Side-chain swaps in an antibody Fv modelled against a bacterial phosphoribosyltransferase domain-containing protein

Target, the phosphoribosyltransferase domain-containing protein: MAKTFDEVMERFRSIAFEDEFDMIVAIANGGIVPAGIINQRLQKEIHLLKINLRDEYQHPKYDQPKLLAPIDFDFRDKRILLVDDRIKTGSTIKLAKELMQEARMIKTFAVNGNADYALFDEACFKFPWIV

Starting Fv, numbered sequentially along each chain: VH: EVQLVQSGAEVKKPGASVKVSCKASGYDFTDYYIYWVRQAPGQGLEWIGEIRPEDGYTNFNEKFKSRATLTVDTSTSTAYLELSSLRSEDTAVYYCARLIVKFYWGQGTLVTVSS VL: DIQMTQSPSSLSASVGDRVTITCKASQNVEANLAWFQQKPGKAPKGLIYSVTLLASGVPSRFSGSGSGTDFTLTISSLQPEDFATYYCQQSYGLSITFGQGTKVEIK

Modelled complex:
């Protein structure tokens, strides 16, 4: 079942944030649009964390996420909202938390999936901002 | 606290095999690869191979692939390196480690191969 | 295999000096670069992961920089406990490889 733009935006507007944050970190690229939308409410710095799977073919070493570029922001002792569009297995989130282990707090946000803040937690659906 | 504790020093003759153990504690053993690295006297670090305890997946330096075996026992949180057909140039300190994002090294196991 | 070449192989320095060690990879390793310190008779100790990130408990005088194929470890003000051998390590490829090491000695 597809979600309409109005359905998704209503969830962005209504979600309650019970934590305070110093910055938003978006998992590139899927997290970029959601981070921008959330930031209409939170008004924090947005930074990118470039993580992706390198290879899904028959070699097991390449079926896990990798950092594609050095982290270029200071996350030490910061309260972070970590944003992605989908969180299914959580392997990308696990790596991000390990990389930023010196952060003061990391809470997760997903448009769809298992996160500390989630708009939906359902079967996969197309996001309305995909052009 | 995370610890990797290795078995004691070994003295072997050429042609023998050696089995080094590495007992992990302080974390979920199945969540992280165990890496094996050696260092010959006065030399640098040389990667031997790696094992993923979750499913036993192994990957080896081609130099060792025909002689090295990596295994785990998840019930005891212990990893093993077995190196066969030992030569004098296999004399080294052998380390188990977690390496990529968090760094934990065993204390090392000296293996001496001499006639 | 990805070859890692460190420069210099050894150096002499005084306490308080700024020390720079370089590591060049034979191909792009993205952010999969770490630095280790090793003292005689001891296991290596992790200093830096993912090019720039300090491992827990590592003093801020250590820093890492670079990207792709060219990487640098810097000690901004050398201390007596920093005399050791330093190794870079890549984990991008199927094989993990280390640089040959750089020995930092007291002048």
């Amino acid at each position: 079942m597809a979600k309409t733009f109005d359905e998704v935006m209503e969830r962005f507007r209504s979600i309650a944030f019970e934590d305070e944050f110093d910055m938003i970190v978006a998992i590139a690229n899927g997290g970029i649009v959601p981070a921008g939308i959330i930031n209409q409410r939170l008004q924090k710095e947005i930074h990118l964390l470039k993580i992706n799977l390198r290879d899904e073919y028959q070699h097991p070493k390449y079926d896990q996420p990798k950092l594609l570029a050095p982290i270029d922001f200071d996350f030490r002792d910061k309260r972070i909202l970590l944003v992605d569009d989908r969180i299914k297995t959580g392997s990308t989130i696990k790596l991000a938390k390990e990389l930023m282990q010196e952060a003061r707090m990391i809470k997760t946000f997903a448009v769809n999936g298992n996160a500390d803040y989630a708009l939906f937690d359902e079967a996969c659906f197309k996001f309305p901002w995909i052009v | 606290e995370v610890q990797l504790v290795q078995s004691g020093a070994e003295v072997k003759k050429p042609g023998a095999s050696v089995k080094v153990s590495c007992k992990a504690s302080g974390y979920d053993f199945t969540d992280y690869y165990i890496y094996w690295v050696r260092q010959a006297p006065g030399q640098g670090l040389e990667w031997i191979g790696e094992i993923r305890p979750e499913d036993g997946y192994t990957n080896f330096n081609e130099k060792f692939k025909s002689r090295a075996t990596l295994t785990v026992d998840t019930s005891t949180s212990t990893a093993y390196l077995e190196l066969s057909s030992l030569r004098s140039e296999d004399t080294a300190v052998y380390y188990c480690a977690r390496l990529i994002v968090k760094f934990y090294w065993g204390q090392g196991t000296l293996v001496t191969v001499s006639s | 295999d990805i070859q890692m070449t460190q420069s210099p192989s050894s150096l002499s320095a005084s306490v308080g000096d700024r020390v720079t060690i370089t590591c060049k990879a034979s191909q792009n390793v993205e952010a999969n670069l770490a630095w280790f310190q090793q003292k005689p008779g001891k296991a290596p100790k992790g200093l830096i992961y993912s090019v720039t990130l300090l491992a827990s408990g590592v003093p801020s005088r250590f820093s890492g920089s670079g990207s792709g194929t060219d990487f640098t470890l810097t000690i901004s003000s050398l201390q007596p406990e920093d005399f050791a051998t330093y190794y870079c390590q890549q984990s991008y490829g199927l094989s993990i490889t280390f640089g040959q090491g750089t020995k930092v000695e007291i002048k």

All structures and outcomes below came from structure prediction, and none was measured in a laboratory.

Round 1. With the starting design as the template, tyrosine in place of light-chain Ala31 and glycine in place of light-chain Tyr92 ranked far worse. Ala31, in CDR-L1, had fitted against target Leu67, Ala69 and Pro70, while Tyr92, in CDR-L3, had lain against target Arg54 and hydrogen-bonded to it through the backbone. The variant could not be placed reliably. Crowding at position 31 and loss of the ring at 92 were both plausible causes.

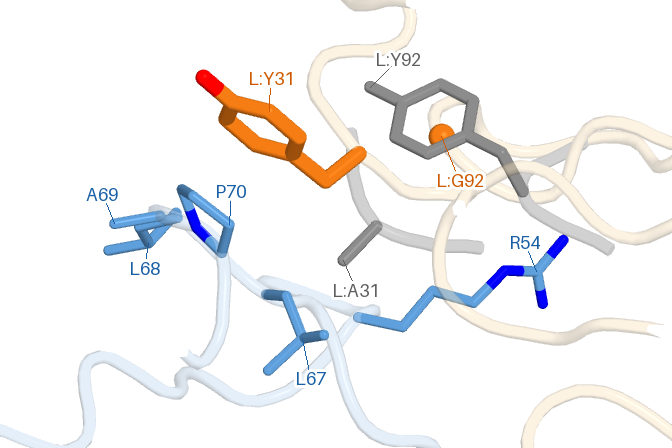
Light-chain Tyr31 and Gly92 with target Arg54 and Leu67 to Pro70, showing old side chains in gray, new ones in orange and target residues in blue. Each close-up shows one of several predicted models, with close polar atoms joined by dashes; only those that persist from model to model count as bonds in the text.

Round 2. Tyrosine in place of heavy-chain Asp31, with aspartate in place of light-chain Leu94, was predicted to be very harmful. Asp31, in CDR-H1, had only grazed target Lys94. Leu94, in CDR-L3, had rested on target His59, Lys61 and Tyr62, with a backbone hydrogen bond to Lys61. No dependable binding geometry emerged, leaving the responsible swap unidentified.

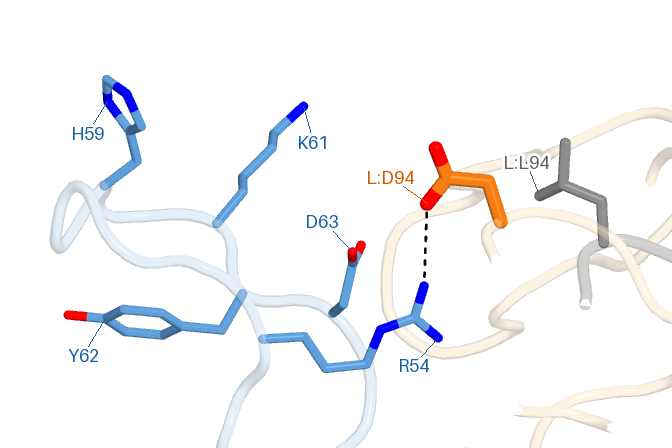
Aspartate in place of light-chain Leu94, near target His59, Lys61 and Tyr62.

Round 3. Serine in place of light-chain Gly93, again with aspartate in place of light-chain Leu94, underperformed in silico. Both original residues had made backbone hydrogen bonds to target Lys61, and neither replacement kept a steady contact. Heavy-chain Glu50, Arg52 and Tyr57 also lost contacts with target His59 to Lys61, suggesting that the hold on this stretch had loosened.

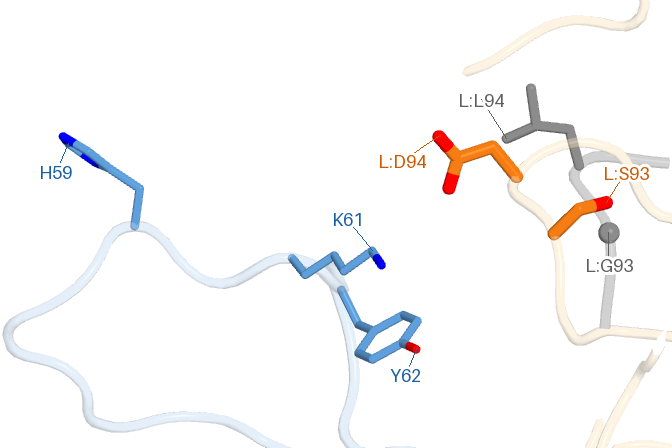
Light-chain Ser93 and Asp94 beside target His59, Lys61 and Tyr62.

Round 4. Histidine in place of light-chain Tyr49 and arginine in place of light-chain Ser50 ranked much worse. The framework residue Tyr49 had covered target Leu99 and hydrogen-bonded to its backbone and to target Gln101. Ser50, in CDR-L2, had brushed target Leu67, Pro70 and Leu99. The variant's placement was uncertain. Histidine may have lacked the reach of tyrosine, or arginine may have been too large for this nonpolar patch.

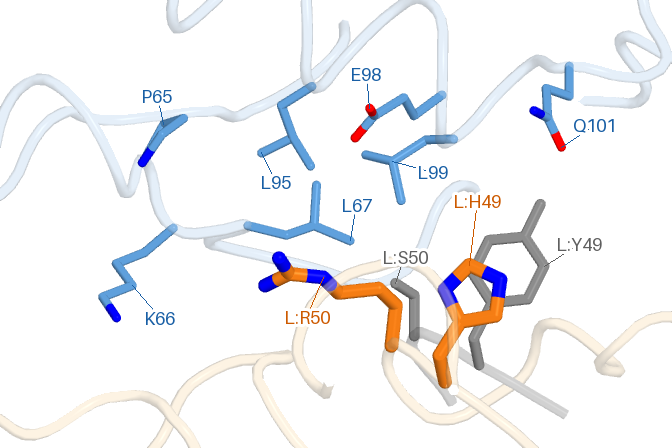
Light-chain His49 and Arg50 near target Leu67, Leu99 and Gln101.

Round 5. Leucine in place of both heavy-chain Tyr57 and light-chain Ser50 underperformed severely in silico. Tyr57, in CDR-H2, had leaned on target His59 and Pro60, and the variant yielded no trustworthy complex. Leucine should suit the nonpolar surroundings of position 50, so any fault there was more likely one of size.

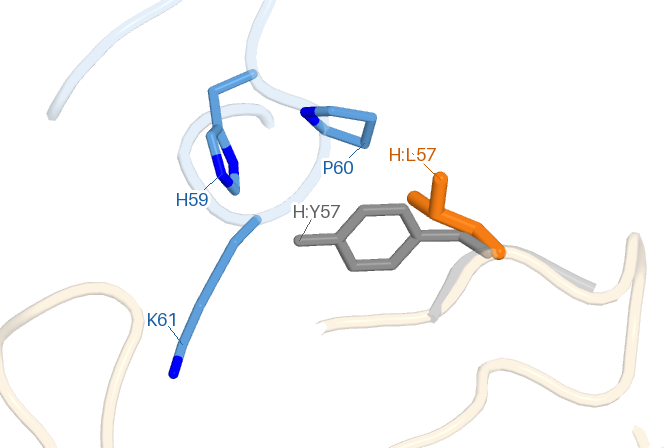
Leucine in place of heavy-chain Tyr57, laid onto the earlier design's pose beside target His59, Pro60 and Lys61.

Round 6. Tyrosine in place of light-chain Leu53, with glycine in place of light-chain Tyr92, was predicted to do great harm. Leu53, in CDR-L2, had made a hydrophobic contact with target Phe75. A second ring might have suited that partner, but no reliable arrangement was found. As in round 1, the ring beside target Arg54 had also been removed.

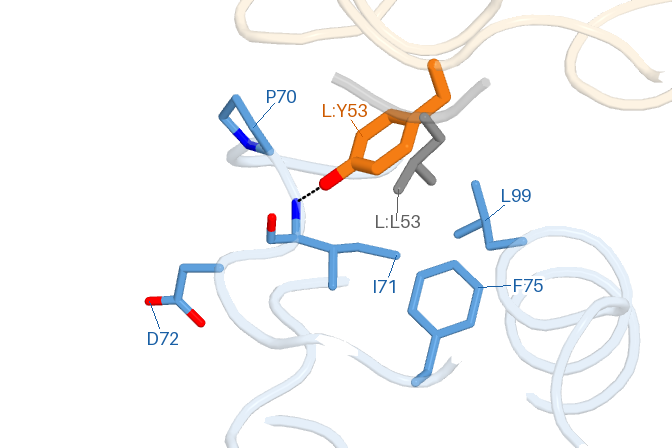
Tyrosine in place of light-chain Leu53, near target Pro70, Ile71 and Phe75.

Round 7. Methionine in place of light-chain Leu53 and phenylalanine in place of light-chain Tyr92 ranked far below the template. Both swaps were conservative, yet the Fv could not be positioned with confidence. The earlier contacts with target Phe75 and Arg54 offered no clear explanation, as Tyr92 had hydrogen-bonded through its backbone rather than its hydroxyl.

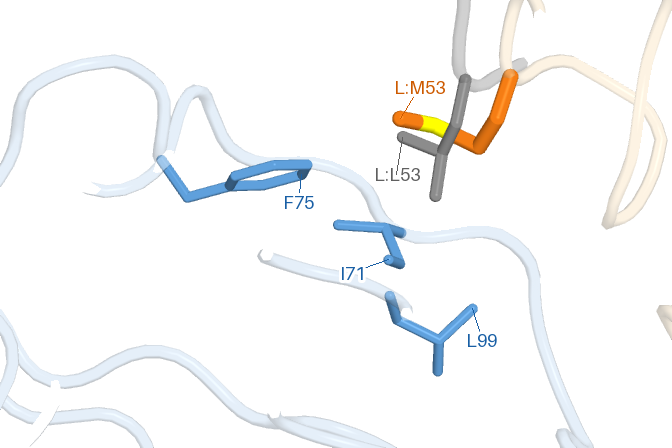
Methionine in place of light-chain Leu53, near target Ile71, Phe75 and Leu99.

Round 8. Phenylalanine in place of heavy-chain Tyr32 and aspartate in place of heavy-chain Tyr33 were predicted to be harmless but brought no gain. In CDR-H1, Phe32 traded a hydrogen bond to target Glu98 for packing against the helix at Lys94 and Glu98. Tyr33 had skimmed target Pro60, Lys61 and Gln64, whereas Asp33 skimmed only Gln64. Gains and losses may have balanced, and the template stayed unchanged.

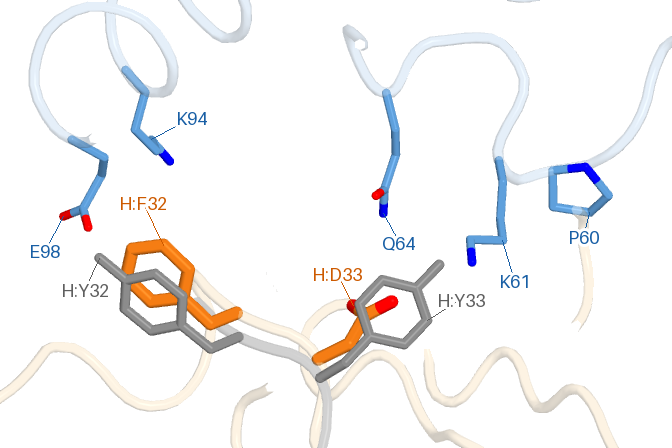
Heavy-chain Phe32 and Asp33 with target Gln64, Lys94 and Glu98.

Round 9. Leucine in place of heavy-chain Tyr33, with phenylalanine in place of heavy-chain Arg52, ranked worse. Arg52, in CDR-H2, had formed a salt bridge with target Asp63 and a hydrogen bond to the Pro60 backbone. Phe52 could supply neither and settled against target Tyr62, while Leu33 only grazed Gln64. The Fv shifted, and heavy-chain Glu50 lost its salt bridge to target Lys61. Removing the positive charge may have contributed.

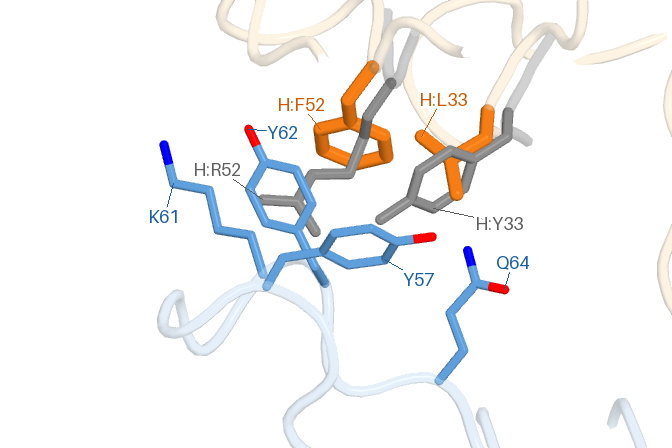
Heavy-chain Leu33 and Phe52 near target Lys61, Tyr62 and Gln64, with the old binder laid onto the new pose.

Round 10. Lysine in place of heavy-chain Arg52 and tyrosine in place of light-chain Glu30 outperformed the template in silico and replaced it. Lys52 kept the salt bridge to target Asp63 but not the bond to Pro60. Tyr30, in CDR-L1, met target Leu68 as glutamate had, probably with a surface better suited to leucine. Neighbouring light-chain Ala31 gained a backbone-to-backbone hydrogen bond with target Leu67, although heavy-chain Glu50 let go of target Lys61.

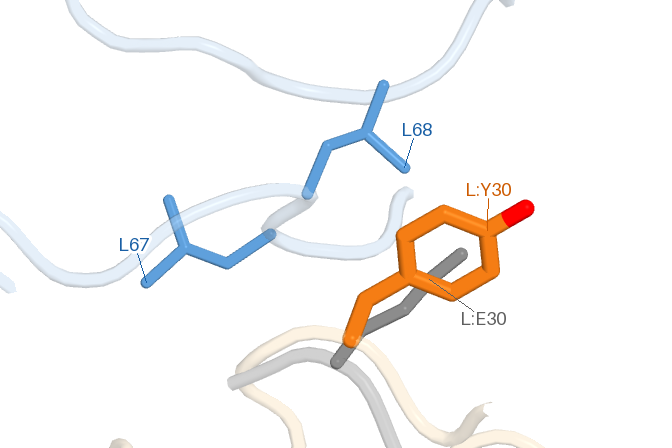
Tyrosine in place of light-chain Glu30, beside target Leu67 and Leu68.

Round 11. Aspartate in place of heavy-chain Leu99 and glycine in place of light-chain Ser50 were predicted to be helpful, and the pair entered the template. Leu99, in CDR-H3, had lacked a steady partner. Asp99 lay against target Glu98, a meeting of like charges that hardly explained the gain. Gly50 touched target Leu67 and Pro70 only lightly. The Fv shifted, bringing light-chain Asn32 against target Leu67 and letting heavy-chain Arg98 hydrogen-bond to target Gln101. Glycine may have made room for this, consistent with the poor showing of larger residues at position 50.

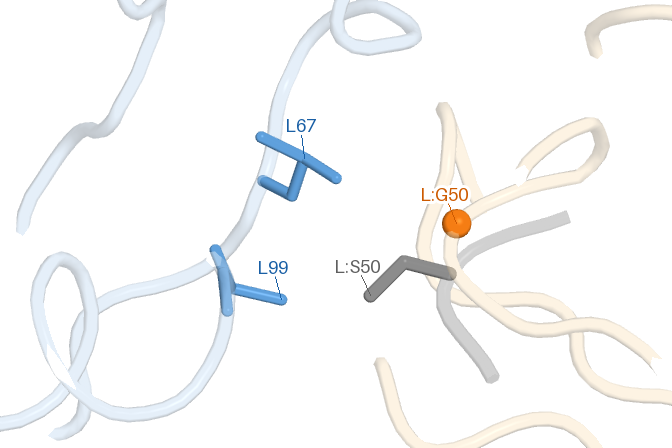
Glycine in place of light-chain Ser50, near target Leu67 and Leu99.

Round 12. Phenylalanine in place of heavy-chain Tyr57 and histidine in place of heavy-chain Thr58 ranked level with the template and were not kept. Position 57 lost its contact with target Tyr62, and position 58 had no steady partner before or after. Heavy-chain Lys102 gained a salt bridge to target Glu102. This edge of CDR-H2 appeared to contribute little in this pose.

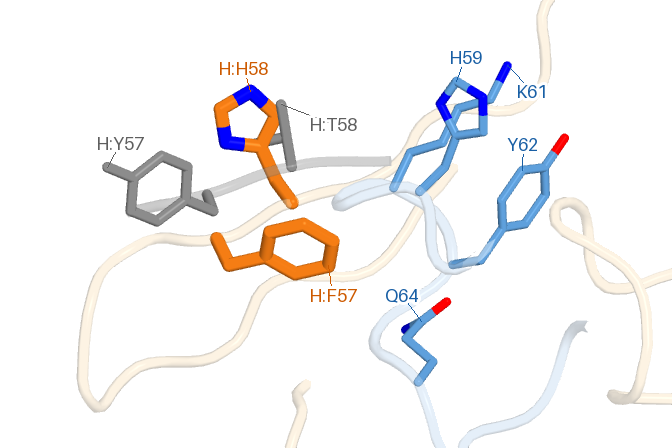
Heavy-chain Phe57 and His58 with target His59, Lys61, Tyr62 and Gln64.

Round 13. Aspartate in place of heavy-chain Tyr33, with asparagine in place of light-chain Ser56, ranked better and became the template. Tyr33 had by then lost steady contact. Asp33 formed a salt bridge with target Lys94, as did heavy-chain Glu54, although like charges also drew close: Asp33 to target Glu98, and heavy-chain Lys52 to target Lys94. Asn56, in CDR-L2, rested against target Glu102, replacing a backbone hydrogen bond. Asp33 had not paired with Lys94 in round 8, so any benefit probably depended on the shifted pose.

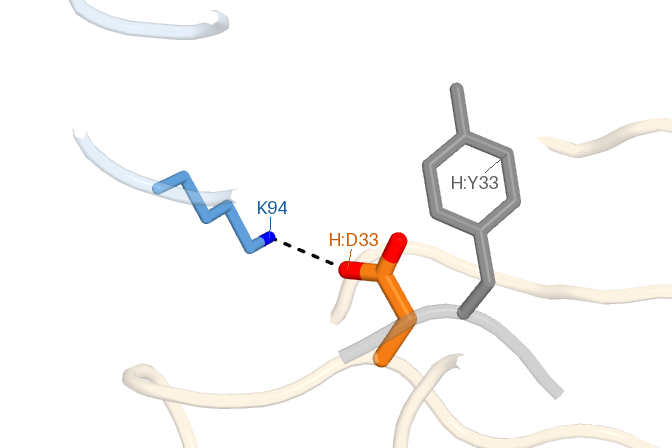
Aspartate in place of heavy-chain Tyr33, beside target Lys94.

Round 14. Lysine in place of heavy-chain Ile100 and aspartate in place of light-chain Asn32 were predicted to be harmful. Ile100, in CDR-H3, had packed against target Glu98. Lys100 made no salt bridge there and instead approached the positive charge of target Lys66. Asp32, in CDR-L1, kept asparagine's contacts with target Leu67 and also touched Lys66. Lost packing and repulsion at position 100 seemed the likelier cause, though neither swap was tested alone.

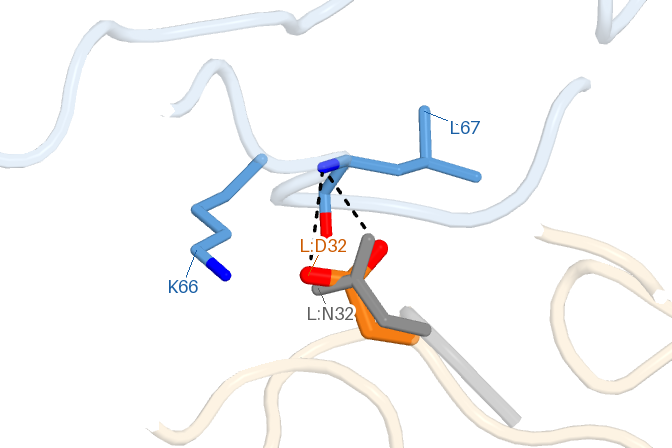
Aspartate in place of light-chain Asn32, beside target Lys66 and Leu67.

Round 15. Serine in place of light-chain Asn56 and aspartate in place of light-chain Leu94 left the ranking essentially unchanged and were not adopted. Ser56 hydrogen-bonded to target Glu102. Asp94 gave up the sole remaining contact of Leu94, with target Tyr62. That small role may explain why aspartate was tolerated here, unlike in rounds 2 and 3. The tolerance of serine hinted, without proof, that Asp33 had mattered more in round 13.

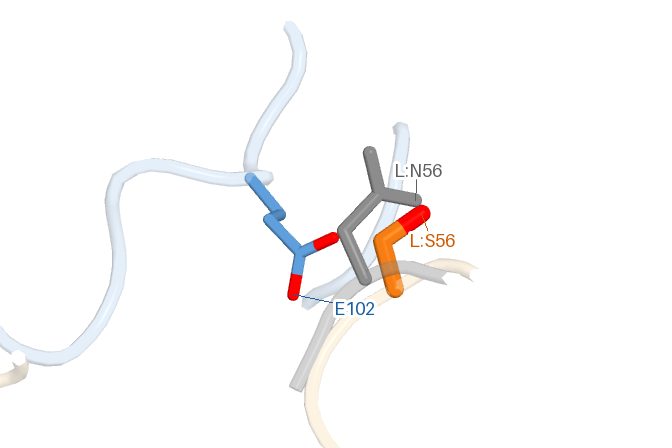
Serine in place of light-chain Asn56, beside target Glu102.

The best design came from round 13. It ranked far better than the start, with a confidently predicted interface, and carried heavy-chain Asp33, Lys52 and Asp99 and light-chain Tyr30, Gly50 and Asn56.

Final Fv: VH: EVQLVQSGAEVKKPGASVKVSCKASGYDFTDYDIYWVRQAPGQGLEWIGEIKPEDGYTNFNEKFKSRATLTVDTSTSTAYLELSSLRSEDTAVYYCARDIVKFYWGQGTLVTVSS VL: DIQMTQSPSSLSASVGDRVTITCKASQNVYANLAWFQQKPGKAPKGLIYGVTLLANGVPSRFSGSGSGTDFTLTISSLQPEDFATYYCQQSYGLSITFGQGTKVEIK

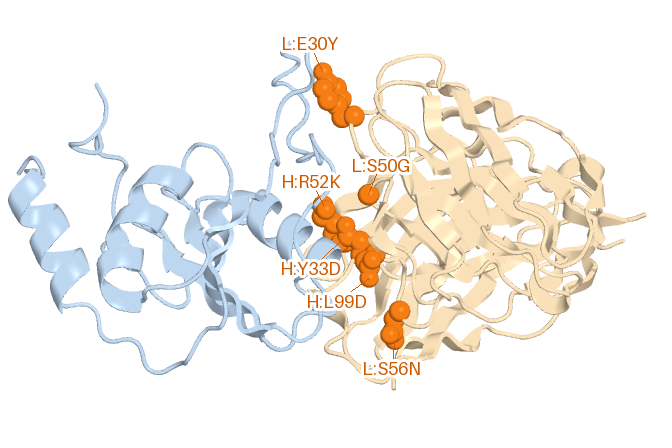
The final complex, with the target in pale blue, the binder in pale orange and side chains differing from the start as orange spheres.

The predictions favored a light chain fitted closely to the target loop from Lys66 to Ile71. Tyr30 covered target Leu68 and hydrogen-bonded to target Glu56, the small Ala31 and polar Asn32 bonded to the target Leu67 backbone, and Ser91 and Tyr92 bonded through their backbones to target Lys66. Nonpolar light-chain Val51 and Leu53 covered target Pro70, Ile71 and Phe75, while Tyr49 held target Leu99.

On the heavy chain, the predictions favored acidic residues at 33 and 54 facing target Lys94, aromatic or aliphatic residues at 32, 100 and 101 against target Glu98 and Leu99, and hydrogen-bonding side chains at 98 and 99 for target Gln101. They argued against bulk at light-chain 31 or 50, replacing light-chain Tyr49, Leu53 or Tyr92, and positive charge near target Lys66, although each of these inferences rested on paired swaps.